# Nanobody variants against the type IV secretion protein DotH

Target, DotH from Alphaproteobacteria: MIRDYRRRVDESQKAAAMPPSGFRARPISDSVRMSLKSNQALQTLYTTPNTVSVMAFYDRTGKAWPIASFVVGRADSFQVYALQEGSNQIAVTPLVTHGYSNLIISLVEEDRPIVINLETSDTKTHFRRDITVEGYGPNAAVSPTEVSVKEPPSNGTMMAFAQGADLPRSAIKLRTSDSNVEAWLLDGAYYLRTSDTYTSPSPQAMLTGPGGVHAVKIKPSPVVLISRNGTISRVRISQ

Starting nanobody (both chains numbered sequentially): DVQLQASGGGSVQAGGSLRLSCVASQNILDFNTMGWYRQVPGSQRERVALIGQFFTGYAGSVEGRFTISRDNAKNSIYLQMNNLKPEDSAVYYCRAKYGGEYWGQGTQVTVSS

Here is the predicted structure of the unmutated complex.
Amino acid sequence: MIRDYRRRVDESQKAAAMPPSGFRARPISDSVRMSLKSNQALQTLYTTPNTVSVMAFYDRTGKAWPIASFVVGRADSFQVYALQEGSNQIAVTPLVTHGYSNLIISLVEEDRPIVINLETSDTKTHFRRDITVEGYGPNAAVSPTEVSVKEPPSNGTMMAFAQGADLPRSAIKLRTSDSNVEAWLLDGAYYLRTSDTYTSPSPQAMLTGPGGVHAVKIKPSPVVLISRNGTISRVRISQ
Amino acid sequence: DVQLQASGGGSVQAGGSLRLSCVASQNILDFNTMGWYRQVPGSQRERVALIGQFFTGYAGSVEGRFTISRDNAKNSIYLQMNNLKPEDSAVYYCRAKYGGEYWGQGTQVTVSS
């Protein structure tokens, strides 16, 4: 009697350790911005057994920021790995049902680490968390001086060129050697519109509008360099 | 104290190829990244290529033409430069990120048209 009761209890406990077929932690997919300043509040990644939680790191220009290294505080409680070579993405799976730890991540070219709290939860789990880090990573858009511009007082002009609509009447359309690059002369400056990455010469101002189209203000130049699919092209500009 | 020794520069006609080498004085697996930078007199050094444990990356001006690689057993990185153009002419520097920045001696690359 006692031995048969203990065996039934053991079997019941094994069955109860399996999650019910109808129970699932609530999935979360979110985006956060993070500063590398030393007093920033820590972010928590919620994980659930039998699921994978992914973090992806981006710079302020929206480009992937690859991971240089990482260290898990409790490696017996969390499995952590990079998803692939060159990845800006880390996968985390808990190895225990009630885990707490941290994860220290160093990004390429950045000495200041990112600290993420890890927590196992049975009610919620991050399927994906996109983290935009303040700063410029190794893949940042190629404007060497200013890749994101705070709204200047006359920002409407730059937005008009990015949209290709409501252009100033005094803007004079210029000829270019590449149909994917449009150019205008306005008030002694060139304004360019392109979906390609702008490289050179150094811009006076740059704005990215809807659809990822860039507006770039430069001093007049007969040639500019753009990058299309990683290939540099020279674009001639004439009046 | 990290020491980096760059070599492999030289003169070549446009469309030619060169291979740069950089040997580190210690295990390169300890570094955050290594890479190649170049400088034309009167300009700032500009990044050409980076390599780390999980990452390679290129400047847009060289992507598809240059290939960075490493040999961990030799504590070395390499830059294979194909289809060279006159605008690639510069002094090329090897660099390591390891808490701070460490620089090798430059090696001159000259591409004539």
């Amino acid at each position: 009697m006692i031995r048969d009761y203990r065996r039934r209890v053991d079997e019941s406990q094994k069955a109860a350790a399996m999650p019910p077929s109808g129970f699932r932690a609530r999935p979360i997919s979110d985006s956060v911005r993070m500063s590398l300043k030393s007093n920033q509040a820590l972010q928590t990644l919620y994980t659930t057994p039998n699921t994978v939680s992914v973090m992806a790191f981006y710079d302020r220009t929206g480009k992937a920021w690859p991971i240089a290294s990482f260290v898990v505080g409790r490696a017996d409680s969390f499995q952590v790995y990079a998803l692939q070579e060159g990845s800006n993405q880390i996968a985390v799976t808990p190895l225990v049902t009630h885990g707490y730890s941290n994860l220290i991540i160093s990004l390429v070219e950045e000495d200041r680490p990112i600290v993420i709290n890890l927590e196992t939860s049975d009610t919620k789990t991050h399927f994906r968390r996109d983290i935009t880090v303040e700063g410029y990573g190794p893949n940042a858009a190629v404007s060497p001086t200013e890749v994101s511009v705070k709204e200047p007082p006359s920002n409407g002009t730059m937005m008009a060129f990015a949209q290709g609509a409501d252009l100033p009447r005094s803007a004079i359309k210029l000829r270019t050697s590449d149909s994917n690059v449009e150019a205008w002369l306005l008030d002694g400056a060139y304004y360019l519109r392109t979906s390609d990455t702008y490289t050179s010469p150094s811009p006076q101002a740059m704005l990215t509008g809807p659809g990822g189209v860039h507006a770039v203000k430069i001093k007049p130049s007969p040639v500019v360099l753009i990058s299309r699919n990683g290939t540099i092209s020279r674009v001639r500009i004439s009046q | 104290d990290v020491q980096l020794q760059a070599s492999g520069g030289g003169s070549v006609q446009a469309g030619g190829s060169l291979r740069l080498s950089c040997v580190a004085s210690q295990n390169i697996l300890d570094f955050n990244t290594m890479g190649w930078y170049r400088q034309v007199p009167g300009s700032q050094r500009e990044r050409v290529a980076l390599i780390g444990q999980f990452f390679t990356g290129y400047a847009g001006s060289v992507e598809g033409r240059f290939t960075i690689s490493r040999d961990n057993a030799k504590n070395s990185i390499y830059l294979q430069m194909n289809n060279l153009k006159p605008e690639d002419s510069a002094v090329y520097y090897c660099r390591a990120k390891y808490g701070g920045e460490y620089w090798g001696q430059g090696t001159q690359v000259t591409v004539s048209s």

Every structure and binding outcome here comes from computation, not from experiment.

## Round 1: p.Asn32Tyr/p.Thr33Arg/p.Gln53Tyr

Larger side chains replace the nanobody's Asn32 and Thr33 in CDR1 and Gln53 in CDR2. The starting design cannot be placed reliably on DotH, so their contacts are unknown.

Computed binding goes down. The variant's placement is also uncertain, leaving no contacts to explain the drop. The start remains the working design.

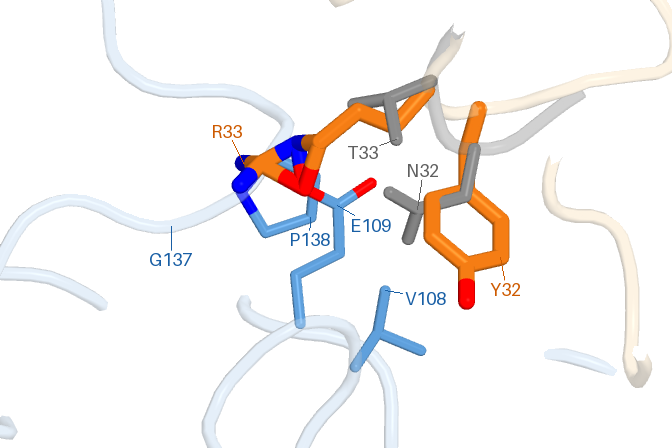
The p.Asn32Tyr/p.Thr33Arg swaps near DotH Val108 and Glu109, with the old binder laid onto the new pose, old side chains gray, new ones orange and target residues blue. These views use one predicted model apiece and draw its polar contacts as dashes; a bond that most other predictions lack is treated as absent in the text.

## Round 2: p.Phe55Leu/p.Lys97Arg

The nanobody's Phe55 in CDR2 becomes leucine and Lys97 in CDR3 becomes arginine. Neither old residue has known partners.

The predicted effect is negative, and both swaps are dropped. There is still no dependable pose to suggest why.

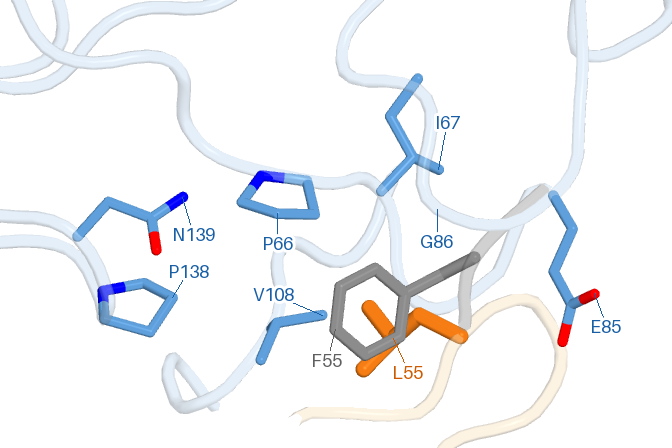
The p.Phe55Leu swap near DotH Pro66, Gly86 and Val108.

## Round 3: p.Phe54Leu/p.Phe55Tyr/p.Lys97Arg

Arginine again replaces the nanobody's Lys97, while Phe54 becomes leucine and Phe55 tyrosine. The old contacts remain unknown.

Computed binding goes up sharply, making this the working design.

A credible pose appears. Leu54 rests against DotH Ile67, Ala68 and Phe70, and its backbone hydrogen-bonds to those of DotH Ala68 and Gly86. Tyr55 lies against DotH Pro66 and Val108. Arg97 forms salt bridges with DotH Glu109 and Asp111 and hydrogen-bonds to that glutamate's backbone. Matching nonpolar surfaces in one place and opposite charges in another probably explains the gain, though no single swap can claim it.

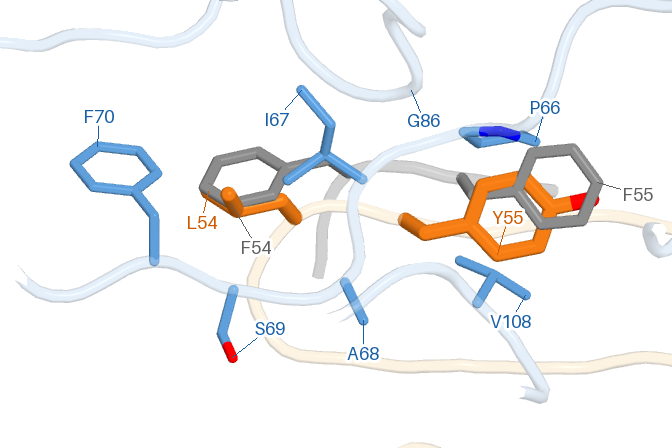
The p.Phe54Leu/p.Phe55Tyr swaps beside DotH Pro66 through Phe70, Gly86 and Val108.

## Round 4: p.Thr33Val/p.Leu54Phe

The nanobody's Thr33, which touches DotH Val108 and hydrogen-bonds to Glu109, becomes valine. Its Leu54, seated against DotH Ile67, Ala68 and Phe70, returns to phenylalanine.

The predicted effect is strongly negative, so the working design stays.

The pose becomes unreliable. Valine resembles threonine in shape but lacks its hydrogen-bonding hydroxyl, and phenylalanine may be too bulky for the leucine's site. Either could be responsible.

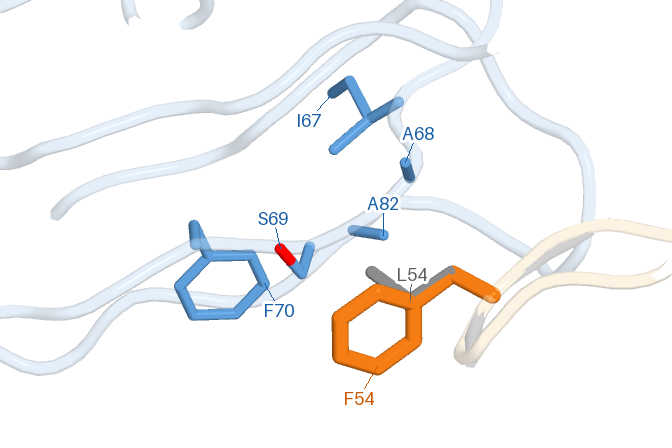
The p.Leu54Phe swap near DotH Ile67, Ala68 and Phe70, with the variant laid onto the earlier pose.

## Round 5: p.Asn32Asp/p.Tyr55Ala/p.Arg97Tyr

Aspartate replaces the nanobody's Asn32, which hydrogen-bonds to the backbone of DotH Leu107, Glu109 and Glu110. Alanine removes the Tyr55 ring lying against DotH Pro66 and Val108. Tyrosine replaces Arg97, the partner of DotH Glu109 and Asp111.

Computed binding goes down steeply, and nothing is kept.

The variant cannot be placed with confidence. Plausibly, adding a negative charge and removing a positive one beside an acidic loop is costly, as is losing the ring's nonpolar surface.

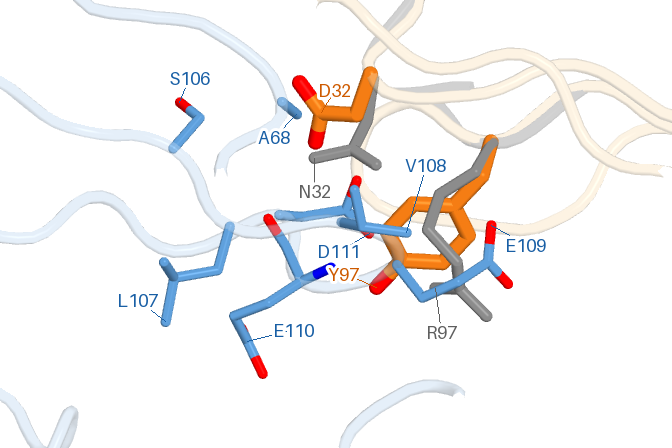
The p.Asn32Asp/p.Arg97Tyr swaps beside DotH Leu107 through Asp111, with the variant superimposed on the earlier pose.

## Round 6: p.Leu54Ser/p.Gly100Lys

Serine replaces the nanobody's Leu54 against DotH Ile67, Ala68 and Phe70. In CDR3, Gly100, whose backbone hydrogen-bonds to DotH Asp111, becomes lysine.

This pair has a negative predicted effect and is set aside.

Ser54 keeps a backbone hydrogen bond to DotH Gly86 but loses the one to Ala68, along with the nonpolar contacts. Lys100 only grazes DotH Asp111. Both losses probably matter: a positive charge near an acidic residue does not guarantee a salt bridge.

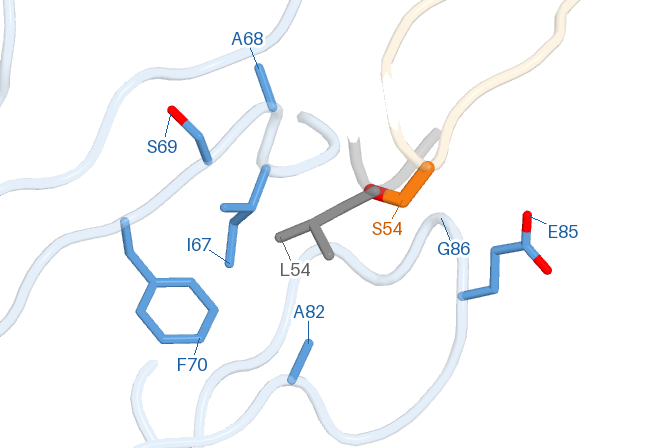
The p.Leu54Ser swap with DotH Ile67, Ala68, Phe70 and Gly86.

## Round 7: p.Asn32Phe/p.Leu54Tyr/p.Thr56His

Rings replace the nanobody's Asn32, Leu54 and Thr56. The first bonds to the backbone around DotH Glu109, the second meets DotH Ile67, Ala68 and Phe70, and the third just brushes DotH Glu85.

Computed binding goes down a long way, leaving the working design unchanged.

No trustworthy pose remains. Phenylalanine cannot supply asparagine's side-chain hydrogen bonds, and tyrosine may crowd position 54, as suspected for phenylalanine in round 4. The histidine's part is unclear.

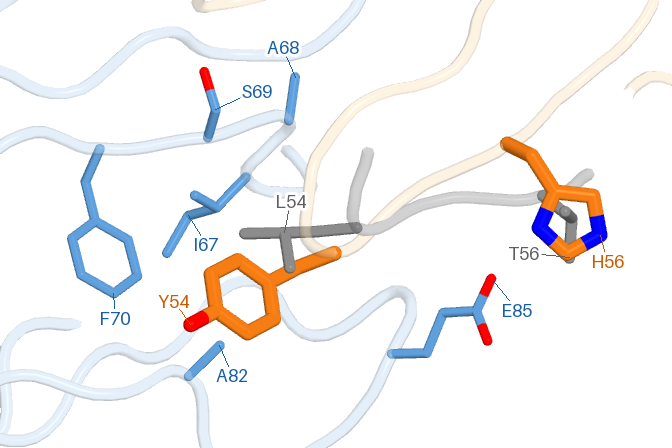
The p.Leu54Tyr/p.Thr56His swaps near DotH Ile67, Phe70 and Glu85.

## Round 8: p.Phe31Ile/p.Gly52Ala/p.Tyr55Phe

The nanobody's Phe31 and Gly52, neither in steady contact with DotH, become isoleucine and alanine. Its Tyr55, against DotH Pro66 and Val108, loses the hydroxyl.

The predicted effect is positive, and all three swaps enter the working design.

Ala52 now touches DotH Ala68, Phe55 adds contact with DotH Gly86, and Ile31 still has no steady partner. Nearby, the nanobody's Gln53 gains a backbone hydrogen bond with DotH Ala68. Its Thr33 settles against DotH Glu109, bonding to the backbone instead of the side chain. A snugger CDR2 fit is a likely reason, though the swaps' contributions cannot be separated.

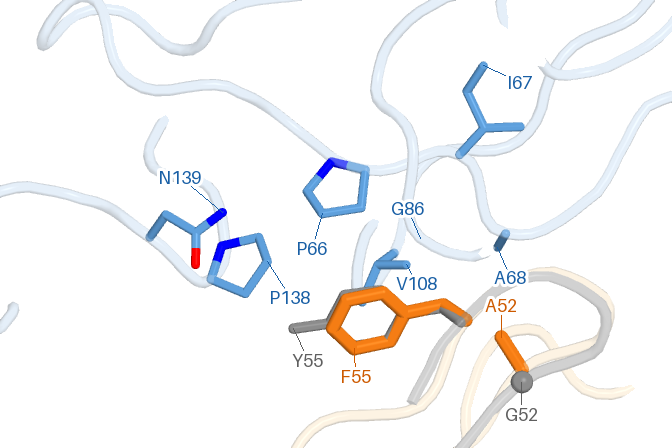
The p.Gly52Ala/p.Tyr55Phe swaps with DotH Pro66, Ala68, Gly86 and Val108.

## Round 9: p.Leu54Ile/p.Arg95Thr

The nanobody's Leu54, currently lying along DotH Ile67 through Phe70, becomes isoleucine. In CDR3, threonine replaces Arg95, which forms a salt bridge with DotH Glu109.

Computed binding goes up, and both swaps are carried forward.

The pose shifts. Ile54 retains contact with DotH Ile67, Ala68 and Phe70 but gives up Ser69 and the Gly86 hydrogen bond. Thr95 makes no lasting contact. Instead, DotH Glu109 gains a hydrogen bond from framework Tyr37 and a salt bridge from framework Arg47, while the nanobody's Asn32 reaches DotH Asp111. Removing Arg95 may let the glutamate find better partners, although this round does not isolate that swap.

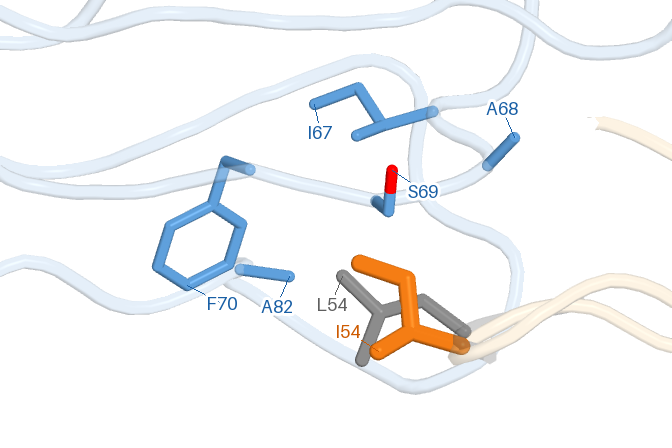
The p.Leu54Ile swap beside DotH Ile67 through Phe70.

## Round 10: p.Ile54Asn/p.Phe55Tyr/p.Tyr98Glu

Asparagine replaces the nanobody's Ile54 against DotH Ile67, Ala68 and Phe70. Tyrosine replaces Phe55 against DotH Pro66, Gly86 and Val108, and glutamate replaces Tyr98, which skims DotH Asp111.

The combined predicted effect is negative, so the swaps are discarded.

In a shifted pose, Asn54 makes backbone hydrogen bonds with DotH Ala68 and Gly86 but loses the nonpolar contacts. Tyr55 and Glu98 keep their predecessors' partners. The lost packing is a likely cause, perhaps compounded by a negative charge near DotH Asp111.

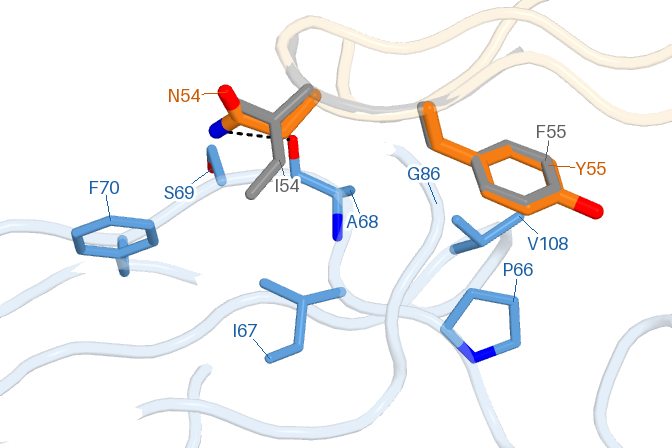
The p.Ile54Asn/p.Phe55Tyr swaps with DotH Pro66 through Phe70, Gly86 and Val108.

## Round 11: p.Phe55Tyr/p.Gly99Met/p.Gly100Leu

The nanobody's Phe55 again gains a hydroxyl beside DotH Pro66, Gly86 and Val108. Its Gly99 and Gly100, whose backbones hydrogen-bond to DotH Asp111, become methionine and leucine.

Computed binding goes down markedly, and the working design stands.

Tyr55 keeps the same neighbors and Met99 retains the backbone bond, but Leu100 hardly reaches DotH Asp111. The pose moves, and Ile54 no longer rests against DotH Ala68. Bulky side chains may hinder a CDR3 turn that glycine allows, which would fit the same bond's loss with Lys100.

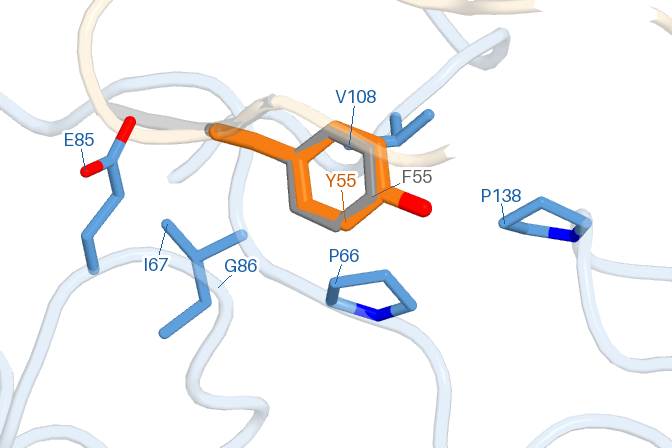
The p.Phe55Tyr swap near DotH Pro66, Gly86 and Val108.

## Round 12: p.Asn32Val/p.Ala52Leu/p.Phe55Met

Valine replaces the nanobody's Asn32, which bonds to the backbone of DotH Leu107, Glu109 and Glu110. Leucine replaces Ala52 against DotH Ala68, and methionine replaces Phe55 against DotH Pro66, Gly86 and Val108.

A large negative predicted effect rules this set out.

With the placement now uncertain, only chemistry offers clues. Valine has no amide for hydrogen bonding, leucine may overfill a space suited to a methyl group, and methionine trades a flat ring for a flexible chain.

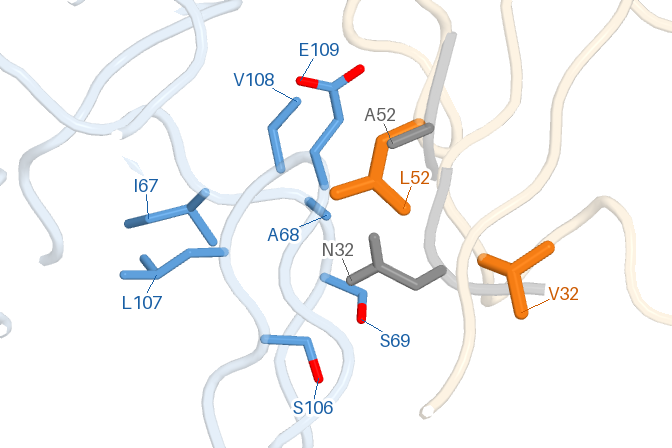
The p.Asn32Val/p.Ala52Leu swaps near DotH Ala68 and Leu107 through Glu109, with the variant laid onto the earlier pose.

## Round 13: p.Thr33Ser/p.Ile54Leu/p.Arg97Lys

The nanobody's Thr33, against DotH Glu109, becomes serine. Its Ile54, against DotH Ile67, Ala68 and Phe70, becomes leucine. Lysine replaces Arg97, which now forms salt bridges with DotH Glu110 and Asp111 and bonds to the Glu109 backbone.

Conservative as the swaps are, computed binding goes down heavily. None is retained.

The pose shifts, and Lys97 touches DotH Glu109 without the salt bridges or hydrogen bond. Ser33 keeps its hydrogen bond but loses its packing, while Leu54 stays well seated. The nanobody's Asn32 leaves DotH Asp111, and its Arg47 gains a bond to the DotH Pro138 backbone. Lysine is the leading suspect, since arginine's broad guanidinium group can engage more partners at once, but serine may contribute.

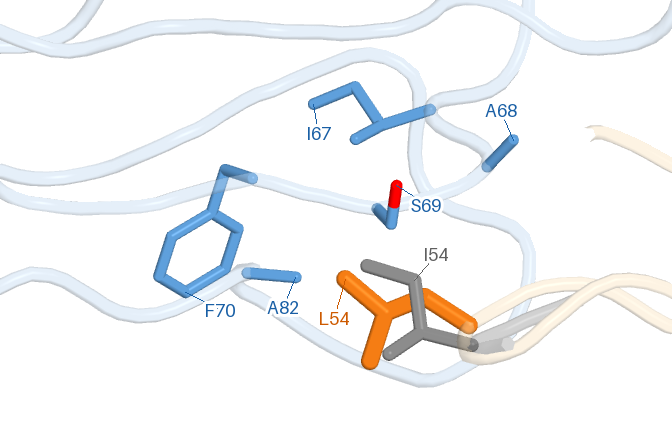
The p.Ile54Leu swap with DotH Ile67 through Phe70 and Ala82.

## Round 14: p.Leu29Val/p.Ile54Leu

Leucine again replaces the nanobody's Ile54 against DotH Ile67, Ala68 and Phe70. In CDR1, Leu29, which has no steady target contact, becomes valine.

The predicted effect is roughly neutral, and the working design is kept.

Val29 likewise finds no partner. In a shifted pose, Leu54 meets DotH Ala68, Ser69 and Phe70, with backbone bonds to Ala68 and Gly86. The isomers seem nearly interchangeable, which points toward the other swaps in rounds 9 and 13.

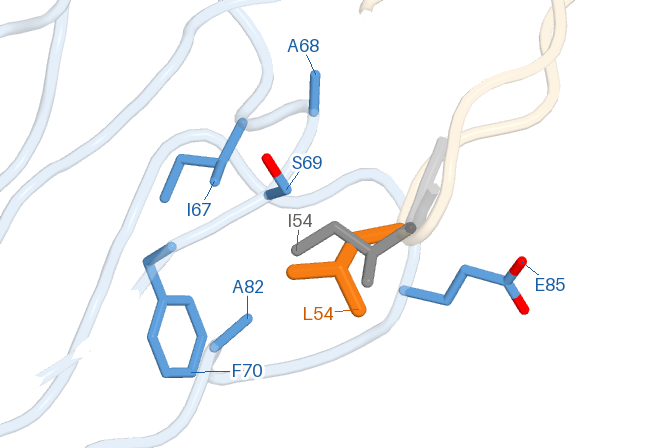
The p.Ile54Leu swap beside DotH Ile67 through Phe70 and Glu85.

## Round 15: p.Ile54Leu/p.Thr95Arg/p.Tyr98Phe

The nanobody's Ile54, against DotH Ile67, Ala68 and Phe70, becomes leucine, and its unengaged Thr95 returns to arginine. Phenylalanine replaces Tyr98, which lightly touches DotH Asp111.

Computed binding goes down, so these swaps are left behind.

Leu54 packs well and Phe98 stays peripheral. As the pose shifts, Arg95 regains its salt bridge with DotH Glu109, while framework Tyr37 and Arg47 lose their bonds to that glutamate. Arg47 bonds to the DotH Pro138 backbone instead, and the nanobody's Asn32 loses contact with DotH Asp111. This mirrors round 9 and suggests that Arg95 competes with a more favorable arrangement.

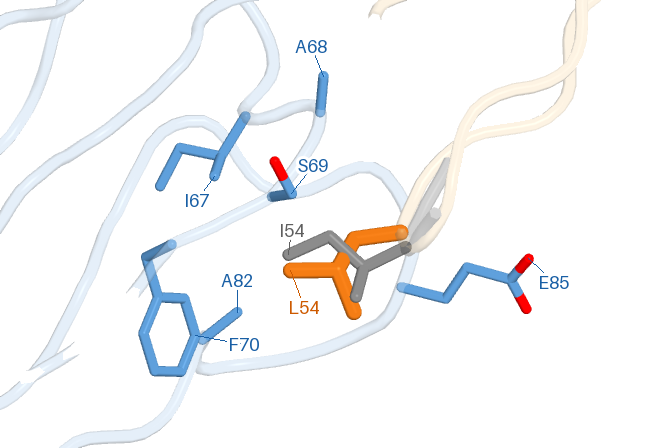
The p.Ile54Leu swap near DotH Ile67 through Phe70, Ala82 and Glu85.

## The resulting design: p.Phe31Ile/p.Gly52Ala/p.Phe54Ile/p.Arg95Thr/p.Lys97Arg

The round 9 design ranks best overall, with a confidently modelled interface and computed binding far above the start.

Its sequence: DVQLQASGGGSVQAGGSLRLSCVASQNILDINTMGWYRQVPGSQRERVALIAQIFTGYAGSVEGRFTISRDNAKNSIYLQMNNLKPEDSAVYYCTARYGGEYWGQGTQVTVSS

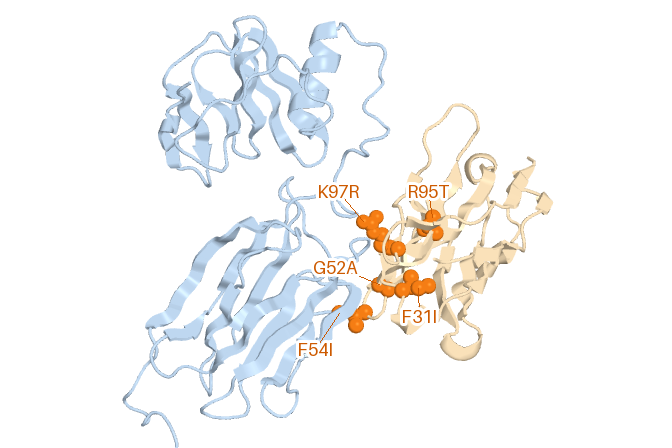
The whole complex, with DotH pale blue, the nanobody pale orange and side chains that differ from the start as orange spheres.

## What DotH wants from a binder

Along DotH Pro66 to Phe70, the predictions favor a closely fitting, largely nonpolar CDR2. That means alanine at nanobody position 52, isoleucine or leucine at 54, and a ring at 55, phenylalanine in the best design. The backbones of positions 53 and 54 pair with DotH Ala68.

Along DotH Leu107 to Asp111, they favor hydrogen-bond donors and well-placed positive charge. The nanobody's Asn32 and Thr33 hold the target backbone, and its Arg97 bridges DotH Glu110 and Asp111. Glycines 99 and 100 offer their backbones to DotH Asp111. Threonine at 95 appears to leave DotH Glu109 available to framework Tyr37 and Arg47.

The predictions disfavor variants with aromatic or polar residues at nanobody position 54, bulk at 52 or 100, arginine at 95, or replacements for Asn32, Thr33 and Arg97. Every round combines swaps, so these preferences for individual positions remain inferences.